# Reading a nanobody interface with homogentisate 1,2-dioxygenase

The target is homogentisate 1,2-dioxygenase from Acidilobus, possibly a single domain of it. Its binding site combines strands carrying charged and polar side chains with loops that offer hydrophobic patches and exposed backbone. The binder is a nanobody. Every structure and outcome here is computed, and none rests on a binding measurement.

Target sequence: MGGTSPPLGGGQISQKASPFRAGRRSEVFYGQGISVEVSRRRQGLPFMHRNMDADELIIRVSGWAKWETETGNFEVRARDAILIPRGIAHRPAEVNDDYLAVELKVSSTKLMPRTS

Starting nanobody: QVQLVESGGGLVQAGDSLRLSCAASGRTFSIKAMAWFRQAPGKEREFVAAITFRVNTLYYADSVRGRFTISKDNAKNTVNLRMNSLKSEDTAIYYCAASETDSVSGYSDPPDFDYWGQGTQVTVSS

Structure prediction before any mutation:
């Protein structure tokens, strides 16, 4: 329409997402090689699975989960984060009803933990 | 809107391998995940395997893990199921399913899938 500019869309203005309209998981934002999802669960998943093309960072907003992974088991509580590298089998084996997490799947780069 | 066609079923002996294919056609741009289910006579339809397209997440039922491999053809909207070390318990009609979301967290729940194929029979004799 008007004169200057790139298309005006989500990247040009501040945005709010309302993630809990209908489902247990909502992609709230995305970009090249990254997605940001909010997930809520009432029960653990029955099957191990793996992301072949992306690392997954899971930041716990509320509740807890007992994660099973092929490289270790972890109890993860609010304010904790867990990084699951691509190719690693995992599942949230147990969760509570208050489970809420932000999940990032990143394929554009490899996520590394801060060690120093 | 989207049609799914399975192929590759048949009669085999225990220990053999088979490869099933599922080709999607129509308005396939909205498909974000595909899966295989199976149904044996007198039993409920059960989940076998799934793949999501965005980050290639793979899911397997415990009963097939290590024996079956799900993959997608990078060139097209075709998903394959390679079935090794077949057992008589694998005898079933195998259904391809597709979803417009990549949320497959209800993997044992067929309602998470929007489109279904007609099925292909796999029979494993001992």
């Amino acid at each position: 329409m008007g004169g200057t500019s790139p298309p005006l869309g989500g990247g040009q203005i501040s945005q709010k997402a309302s993630p809990f309209r209908a489902g247990r998981r909502s992609e709230v934002f995305y970009g090249q090689g990254i997605s940001v999802e909010v997930s809520r669960r009432r029960q653990g998943l029955p099957f191990m699975h793996r992301n072949m093309d992306a690392d997954e960072l899971i930041i716990r907003v509320s509740g807890w989960a007992k994660w099973e992974t092929e490289t270790g088991n972890f109890e993860v509580r609010a304010r904790d984060a867990i990084l699951i590298p691509r190719g690693i089998a995992h599942r949230p084996a147990e969760v509570n009803d208050d489970y809420l997490a932000v999940e990032l799947k990143v394929s554009s780069t490899k996520l590394m933990p801060r060690t120093s | 809107q989207v049609q799914l066609v399975e192929s590759g079923g048949g009669l085999v002996q225990a220990g053999d391998s088979l490869r099933l294919s599922c080709a999607a056609s129509g308005r396939t741009f909205s498909i974000k995940a595909m899966a295989w289910f199976r149904q044996a006579p007198g039993k409920e339809r059960e989940f076998v395997a799934a793949i999501t397209f965005r980050v290639n997440t793979l899911y397997y039922a415990d009963s097939v893990r290590g024996r079956f491999t799900i993959s997608k053809d990078n060139a097209k909207n075709t998903v394959n199921l390679r079935m090794n070390s077949l057992k008589s318990e694998d005898t079933a009609i195998y259904y391809c399913a597709a979803s417009e979301t990549d949320s497959v967290s209800g993997y044992s729940d067929p309602p998470d899938f929007d489109y279904w194929g007609q099925g292909t029979q796999v029979t494993v004799s001992s």

Numbering runs sequentially along each chain, without an antibody scheme. Initially, the binder's CDR2 loop makes backbone hydrogen bonds with target Arg50, Met52 and Asp53, its framework rests on target Phe47, and Asp112 in CDR3 pairs with target Arg24. Mutations always refer to the binder, and each candidate is built on and compared with the running best, at first the starting nanobody.

## Serine in place of Arg54, histidine in place of Asn56

Problem: What follows when CDR2 trades a charge and an amide for these side chains?

Solution: Affinity is expected to fall. Arg54 normally hydrogen-bonds to target Ser35 and forms a salt bridge with Glu37, while Asn56 lies against target Met52 and Asp53. Serine cannot supply that bridge, a possible cause, but the candidate has no reliable pose to inspect.

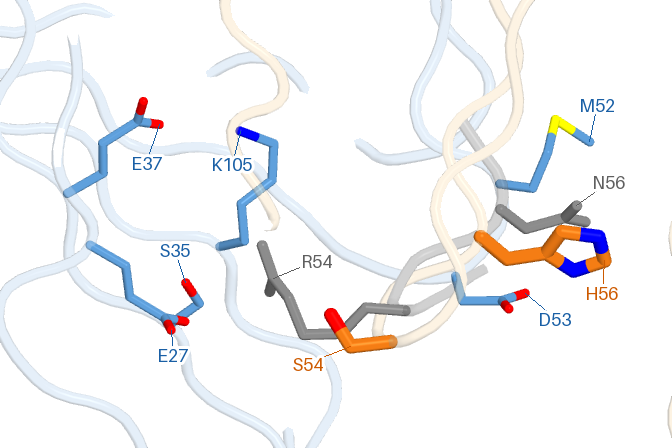
Ser54 and His56 near target Ser35, Glu37, Met52 and Asp53, with old side chains gray, new ones orange and the target blue. Only one of the repeated predictions is pictured each time, with dashes for its possible hydrogen bonds; some don't hold up in repeat predictions, and the text doesn't count them.

## Aspartate in place of Tyr59, arginine in place of Ser103

Problem: How does a new charge in each of CDR2 and CDR3 fare?

Solution: The pair is expected to reduce affinity sharply, and docking becomes uncertain. Tyr59 rests on target His49, and Ser103 grazes target Arg25, which might repel an incoming arginine.

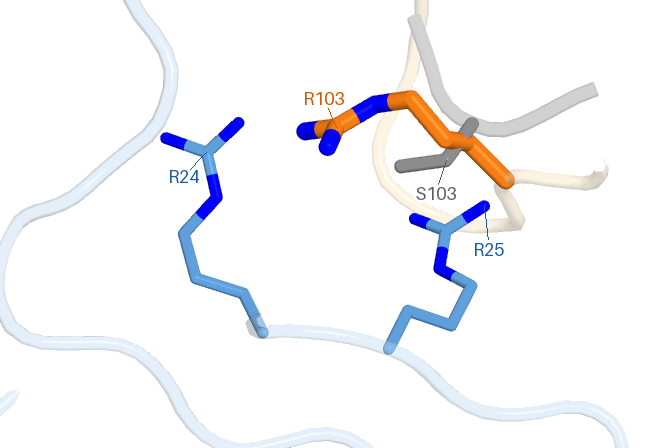
Arg103 laid onto the earlier pose, near target Arg24 and Arg25.

## Alanine in place of Val55, phenylalanine in place of Tyr59

Problem: What does trimming two CDR2 side chains do?

Solution: A large loss of affinity is predicted, with no dependable pose. Val55 contacts target Ala54 and Lys105, and alanine may fill that space poorly. The lost hydroxyl at 59 could also matter.

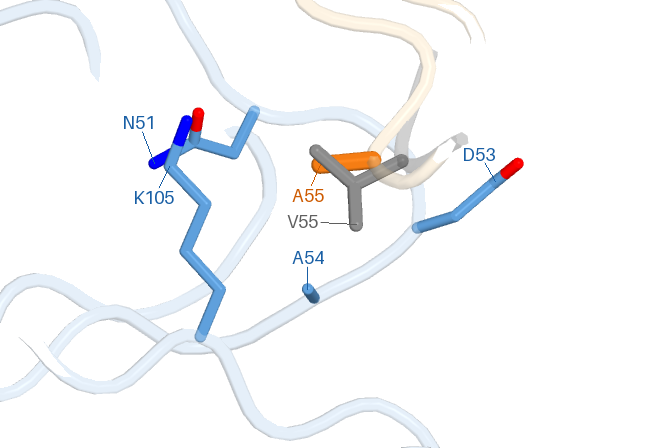
Ala55 near target Asn51, Asp53, Ala54 and Lys105.

## Asparagine in place of Thr57, glutamine in place of Ser105

Problem: Are these polar residues interchangeable?

Solution: Expected affinity drops steeply, and the binder cannot be placed reliably. Thr57 touches target His49 and hydrogen-bonds to Asn51, whereas Ser105 only skims the target. Asparagine may lack the geometry threonine provides.

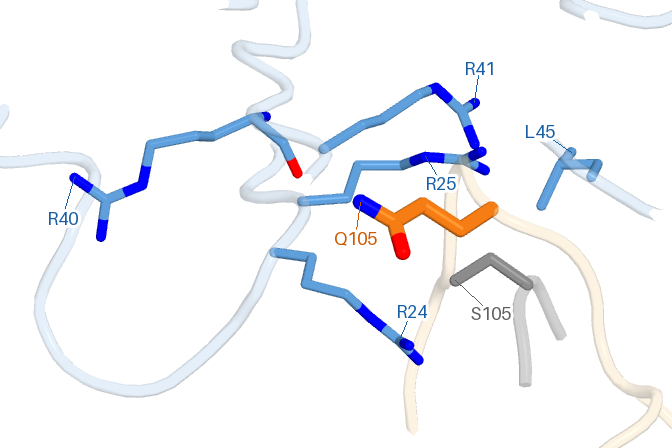
Gln105 laid onto the earlier pose, near target Arg24, Arg25, Arg41 and Leu45.

## Glutamate in place of Ser105, aspartate in place of Gly106, isoleucine in place of Tyr107

Problem: What comes of a more acidic CDR3?

Solution: This is expected to enhance affinity, and it becomes the running best with all three mutations. Unlike the glancing serine, Glu105 lies against target Gly23 and Arg41 and hydrogen-bonds to the backbone of Arg42 and Gln43. Asp106 gains contact with target Leu45, while position 107 still has no lasting partner. Acids plausibly suit this arginine-rich region, though no mutation can be credited alone.

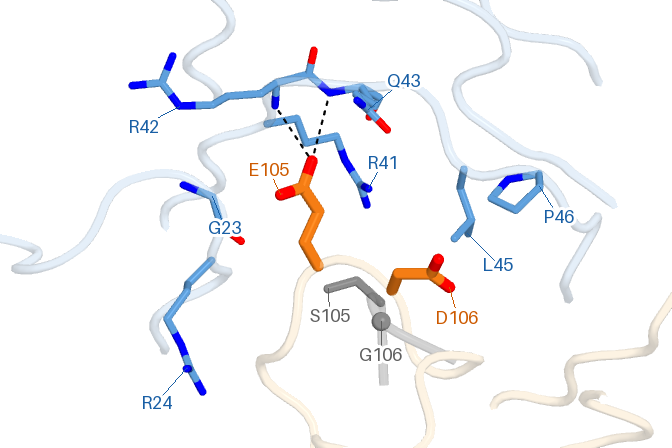
Glu105 and Asp106 near target Gly23, Arg41, Arg42, Gln43 and Leu45.

## Tyrosine in place of Asn56, glycine in place of Asp106

Problem: What if one position grows while another loses its side chain?

Solution: Much weaker binding is predicted, without a trustworthy pose. Tyrosine may crowd Asn56's place beside target Met52 and Asp53, and glycine removes the side chain that meets target Leu45.

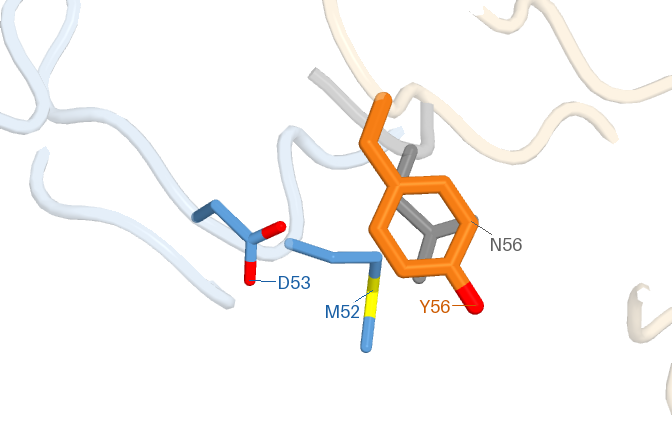
Tyr56 near target Met52 and Asp53.

## Phenylalanine in place of Val55, asparagine in place of Tyr59

Problem: What happens when CDR2 gains one ring and loses another?

Solution: The exchange is expected to enhance affinity, and both mutations join the running best. Phe55 keeps valine's contacts with target Ala54 and Lys105 and reaches Ile34, Ser35 and Ser107, probably burying more surface. It retains the backbone bond to target Asp53 but loses the one to Met52. Asn59 still meets target His49.

Elsewhere, binder Asp62 settles on target Phe47 and binder Arg65 bonds to the target's Met48 backbone. Binder Arg54 leaves target Ser35 and Glu37 and now pairs with Glu27. The predicted gain belongs to this whole rearrangement.

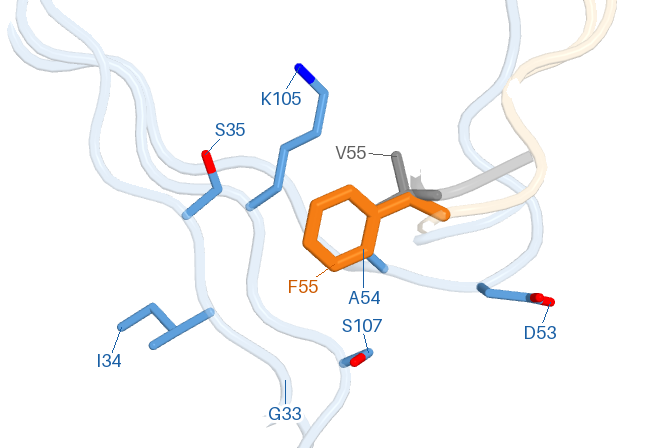
Phe55 near target Ile34, Ser35, Ala54, Lys105 and Ser107.

## Valine in place of Thr101, tyrosine in place of Ile107

Problem: How do these two CDR3 mutations compare with the running best?

Solution: They are expected to reduce affinity. Neither position holds the target before or after, so direct contacts do not explain this. Binder Asp102 shifts from beside target Glu37 to beside Glu27, and binder Arg54 gains bonds to the target backbone at Gly31 and Ile34, suggesting an indirect effect.

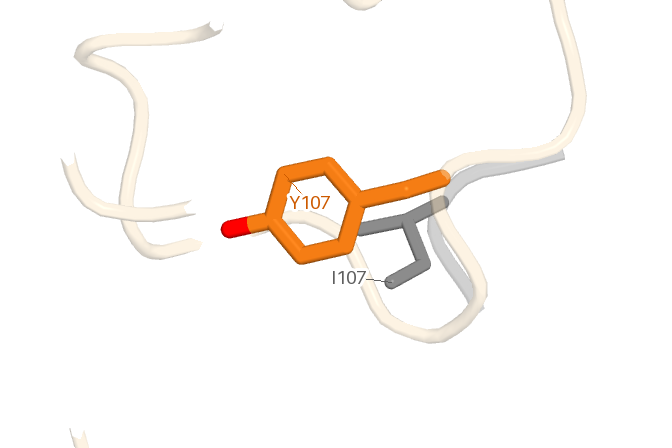
Tyr107, with no target residue close enough to draw.

## Isoleucine in place of Phe55, tyrosine in place of Asn56, glycine in place of Ser103

Problem: Can the ring move one position along while CDR3 loses a hydroxyl?

Solution: Predicted affinity falls heavily, and no reliable pose emerges. Isoleucine probably covers less of the target than Phe55, and glycine cannot make the side-chain hydrogen bond that Ser103 would offer target Glu37.

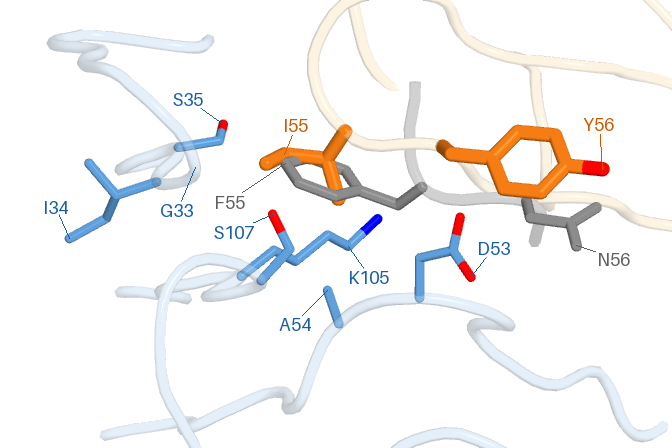
Ile55 and Tyr56 near target Ile34, Ser35, Asp53 and Lys105.

## Valine in place of Phe55, isoleucine in place of Val104

Problem: What does the original valine do alongside a larger CDR3 residue?

Solution: This candidate is expected to reduce affinity greatly, and its placement is uncertain. Val104 has no persistent target contact, so losing the ring's reach toward target Ile34 and Ser107 seems the likelier cause.

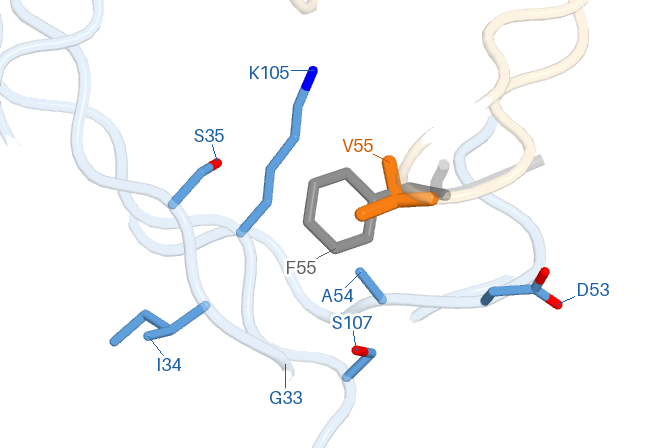
Val55 near target Ile34, Ser35, Ala54, Lys105 and Ser107.

## Valine in place of Thr101, glycine in place of Glu105, tyrosine in place of Ile107

Problem: What does glycine add to the earlier CDR3 pair?

Solution: Lower affinity is again expected, with the same shifts at binder Arg54 and Asp102. In the running best, Glu105 now merely brushes target Arg25 and Leu45, and glycine still brushes Arg25. The similar result suggests that glutamate contributes little here.

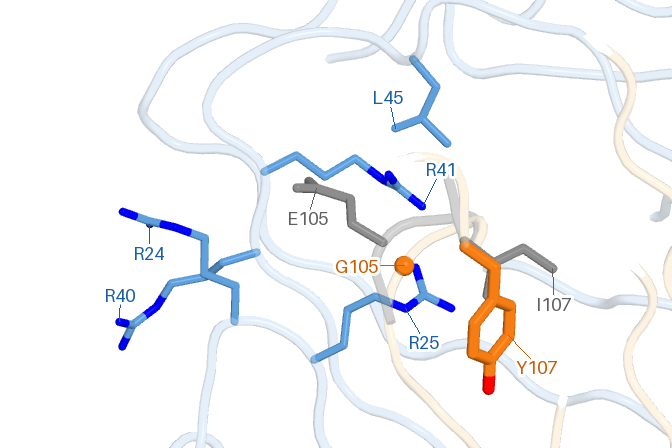
Gly105 and Tyr107, with target Arg24, Arg25, Arg41 and Leu45.

## Isoleucine in place of Arg54, glutamine in place of Phe55, glycine in place of Asn56

Problem: How does rewriting three consecutive CDR2 residues turn out?

Solution: A severe drop in affinity is predicted, with no credible pose. The charge that pairs with target Glu27 and the ring beside Ile34 both disappear, and glycine may loosen the backbone that bonds to target Met52.

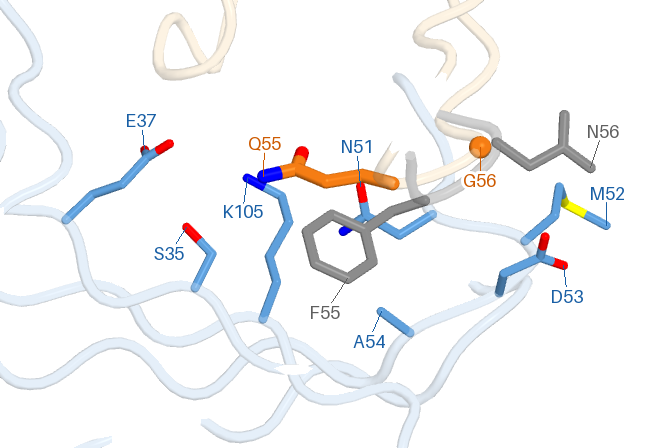
Gln55 and Gly56 laid onto the earlier pose, near target Met52, Asp53, Ala54 and Lys105.

## Serine in place of Phe55, tyrosine in place of Thr57

Problem: What if the aromatic residue sits at 57 instead?

Solution: Binding is expected to be far weaker, and the docking is unresolved. Serine offers little of Phe55's packing surface, and tyrosine is unlikely to reproduce Thr57's hydrogen bond to target Asn51.

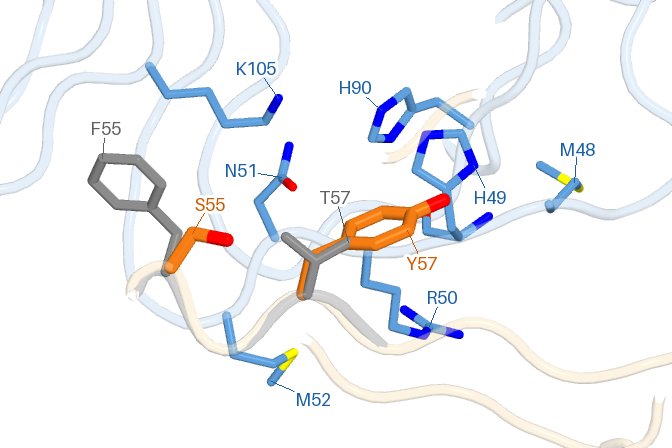
Ser55 and Tyr57 laid onto the earlier pose, near target His49, Asn51, Met52 and Lys105.

## Phenylalanine in place of Arg54, tyrosine in place of Phe55, leucine in place of Asn56

Problem: Does this site suit an uncharged, bulky CDR2 tip?

Solution: The set is expected to reduce affinity substantially, leaving no convincing pose. Phenylalanine cannot form Arg54's salt bridge with target Glu27, and leucine puts a nonpolar group where Asn56 meets target Asp53. Either could contribute, as could Tyr55.

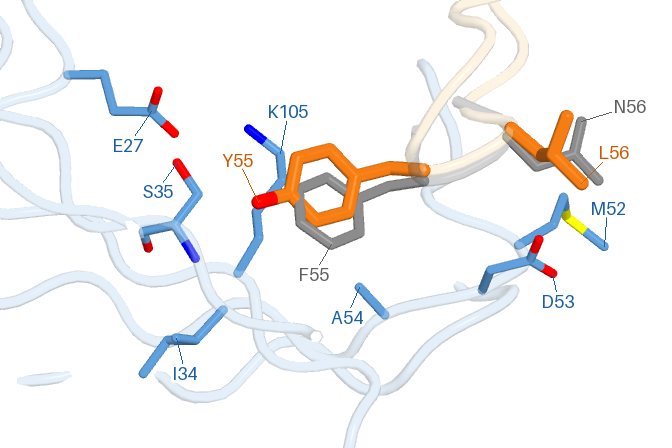
Tyr55 and Leu56 laid onto the earlier pose, near target Ile34, Ser35, Met52 and Asp53.

## Tyrosine in place of Arg54, tryptophan in place of Asn56, glutamine in place of Glu105

Problem: What happens with rings flanking Phe55 and one less acid in CDR3?

Solution: Computed affinity declines steeply, and the pose is indeterminate. Glu105 is only marginally engaged, so suspicion falls on the lost bridge to target Glu27 and on tryptophan's bulk beside target Met52.

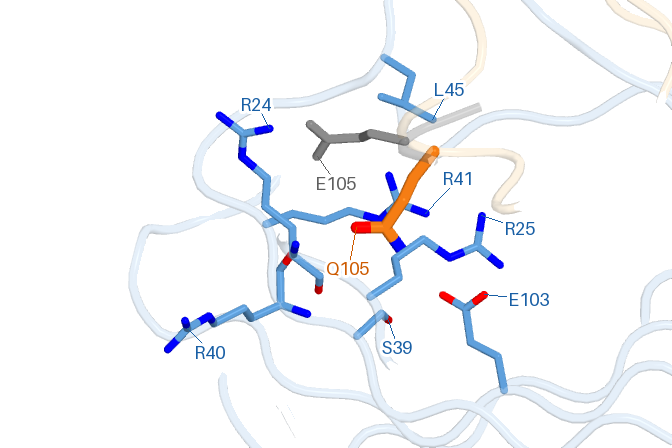
Gln105 laid onto the earlier pose, near target Arg24, Arg25, Arg41 and Leu45.

## Tyrosine in place of Phe55, glycine in place of Asp106

Problem: What results from adding a hydroxyl and removing an acid?

Solution: A large reduction in affinity is expected. Tyr55 gains hydrogen bonds to target Ser35 and the Met52 backbone but loses contact with Ile34 and Ser107. Position 106 lets go of target Leu45, and binder Asp62 leaves target Phe47. The new bonds apparently cannot repay the lost packing.

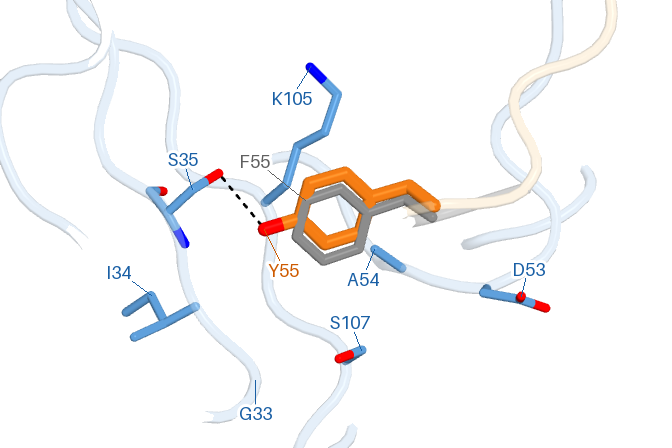
Tyr55 near target Ile34, Ser35, Ala54, Lys105 and Ser107.

## Aspartate in place of Phe55, isoleucine in place of Leu58, histidine in place of Ser108

Problem: How does an acid at 55 fare with these two companions?

Solution: Far lower affinity is predicted, and the binder adopts a different pose in which none of the three holds the target. Phe55's contacts vanish, as do Leu58's backbone bond to target Arg50 and its contact with Met52. Ser108 had only grazed target Pro46 and Phe47, so the CDR2 mutations seem more likely responsible.

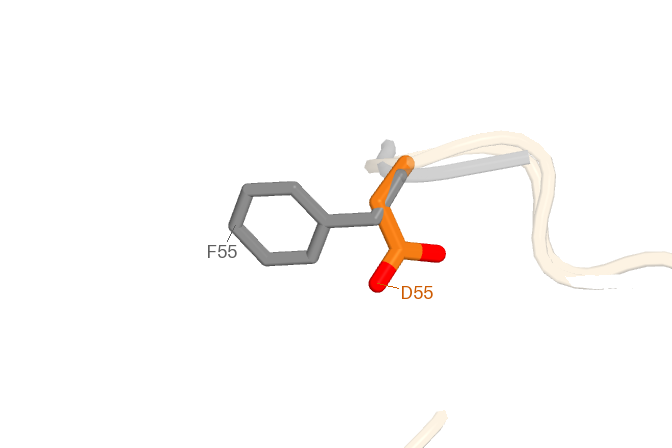
Asp55, with the old binder laid onto the new pose and no target residue close enough to draw.

## Tyrosine in place of Phe55, tyrosine in place of Glu105

Problem: What does a tyrosine in each loop bring?

Solution: The pair is expected to reduce affinity strongly. Tyr105 lies against target Arg25, Arg41, Leu45, His49 and Trp67, far more than glutamate reaches. Yet binder Asp106 loses target Leu45, and position 55 loses target Ile34 and Ser35. More contacts in one place need not make a better interface.

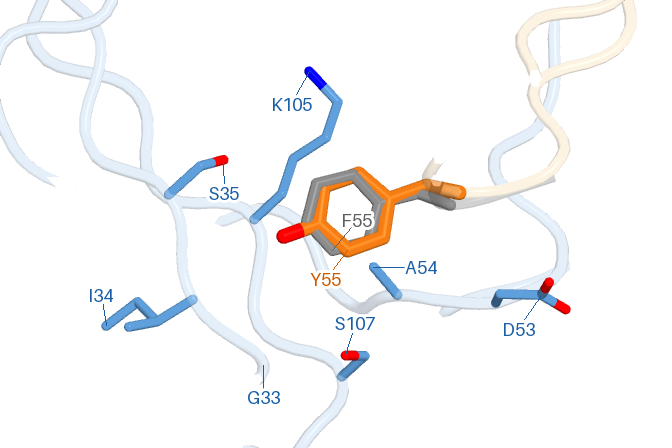
Tyr55 near target Gly33, Ile34, Ser35, Lys105 and Ser107.

## The overall best and what the target favors

The best design carries Phe55, Asn59, Glu105, Asp106 and Ile107. It is predicted to bind far more strongly than the start, with moderate confidence in its interface.

Final nanobody: QVQLVESGGGLVQAGDSLRLSCAASGRTFSIKAMAWFRQAPGKEREFVAAITFRFNTLNYADSVRGRFTISKDNAKNTVNLRMNSLKSEDTAIYYCAASETDSVEDISDPPDFDYWGQGTQVTVSS

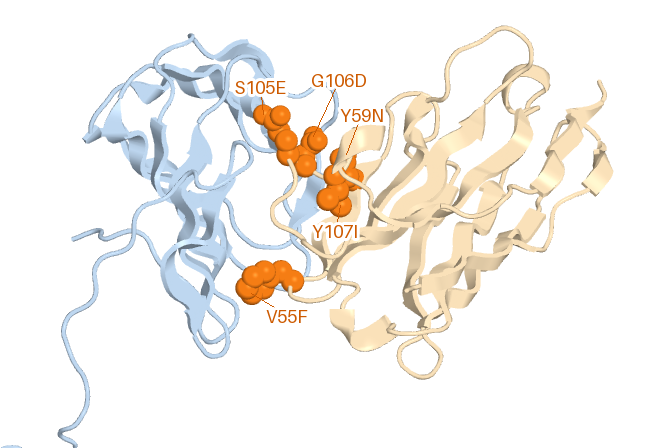
The whole final complex, with the target pale blue, the binder pale orange and side chains that differ from the start as orange spheres.

The predictions favor a CDR2 whose backbone bonds to target Arg50, Met52 and Asp53. Its preferred side chains are arginine at 54 for target Glu27, phenylalanine at 55 for the patch around target Ile34, compact polar residues at 56 and 57 in the form of asparagine and threonine, and leucine at 58 against target Met52. Asparagine suffices at 59 alongside Phe55. Binder Phe47, Ala61 and Asp62 cover target Phe47, while binder Arg65 holds the target's Met48 backbone. In CDR3, the models favor Ser103 for target Glu37 and Asp106 against target Leu45.

Because mutations always come in groups, these preferences are inferences. The predictions argue against removing the charge at 54, replacing Phe55 even with tyrosine, adding bulk at 56 or 57, and trading established packing for new contacts elsewhere.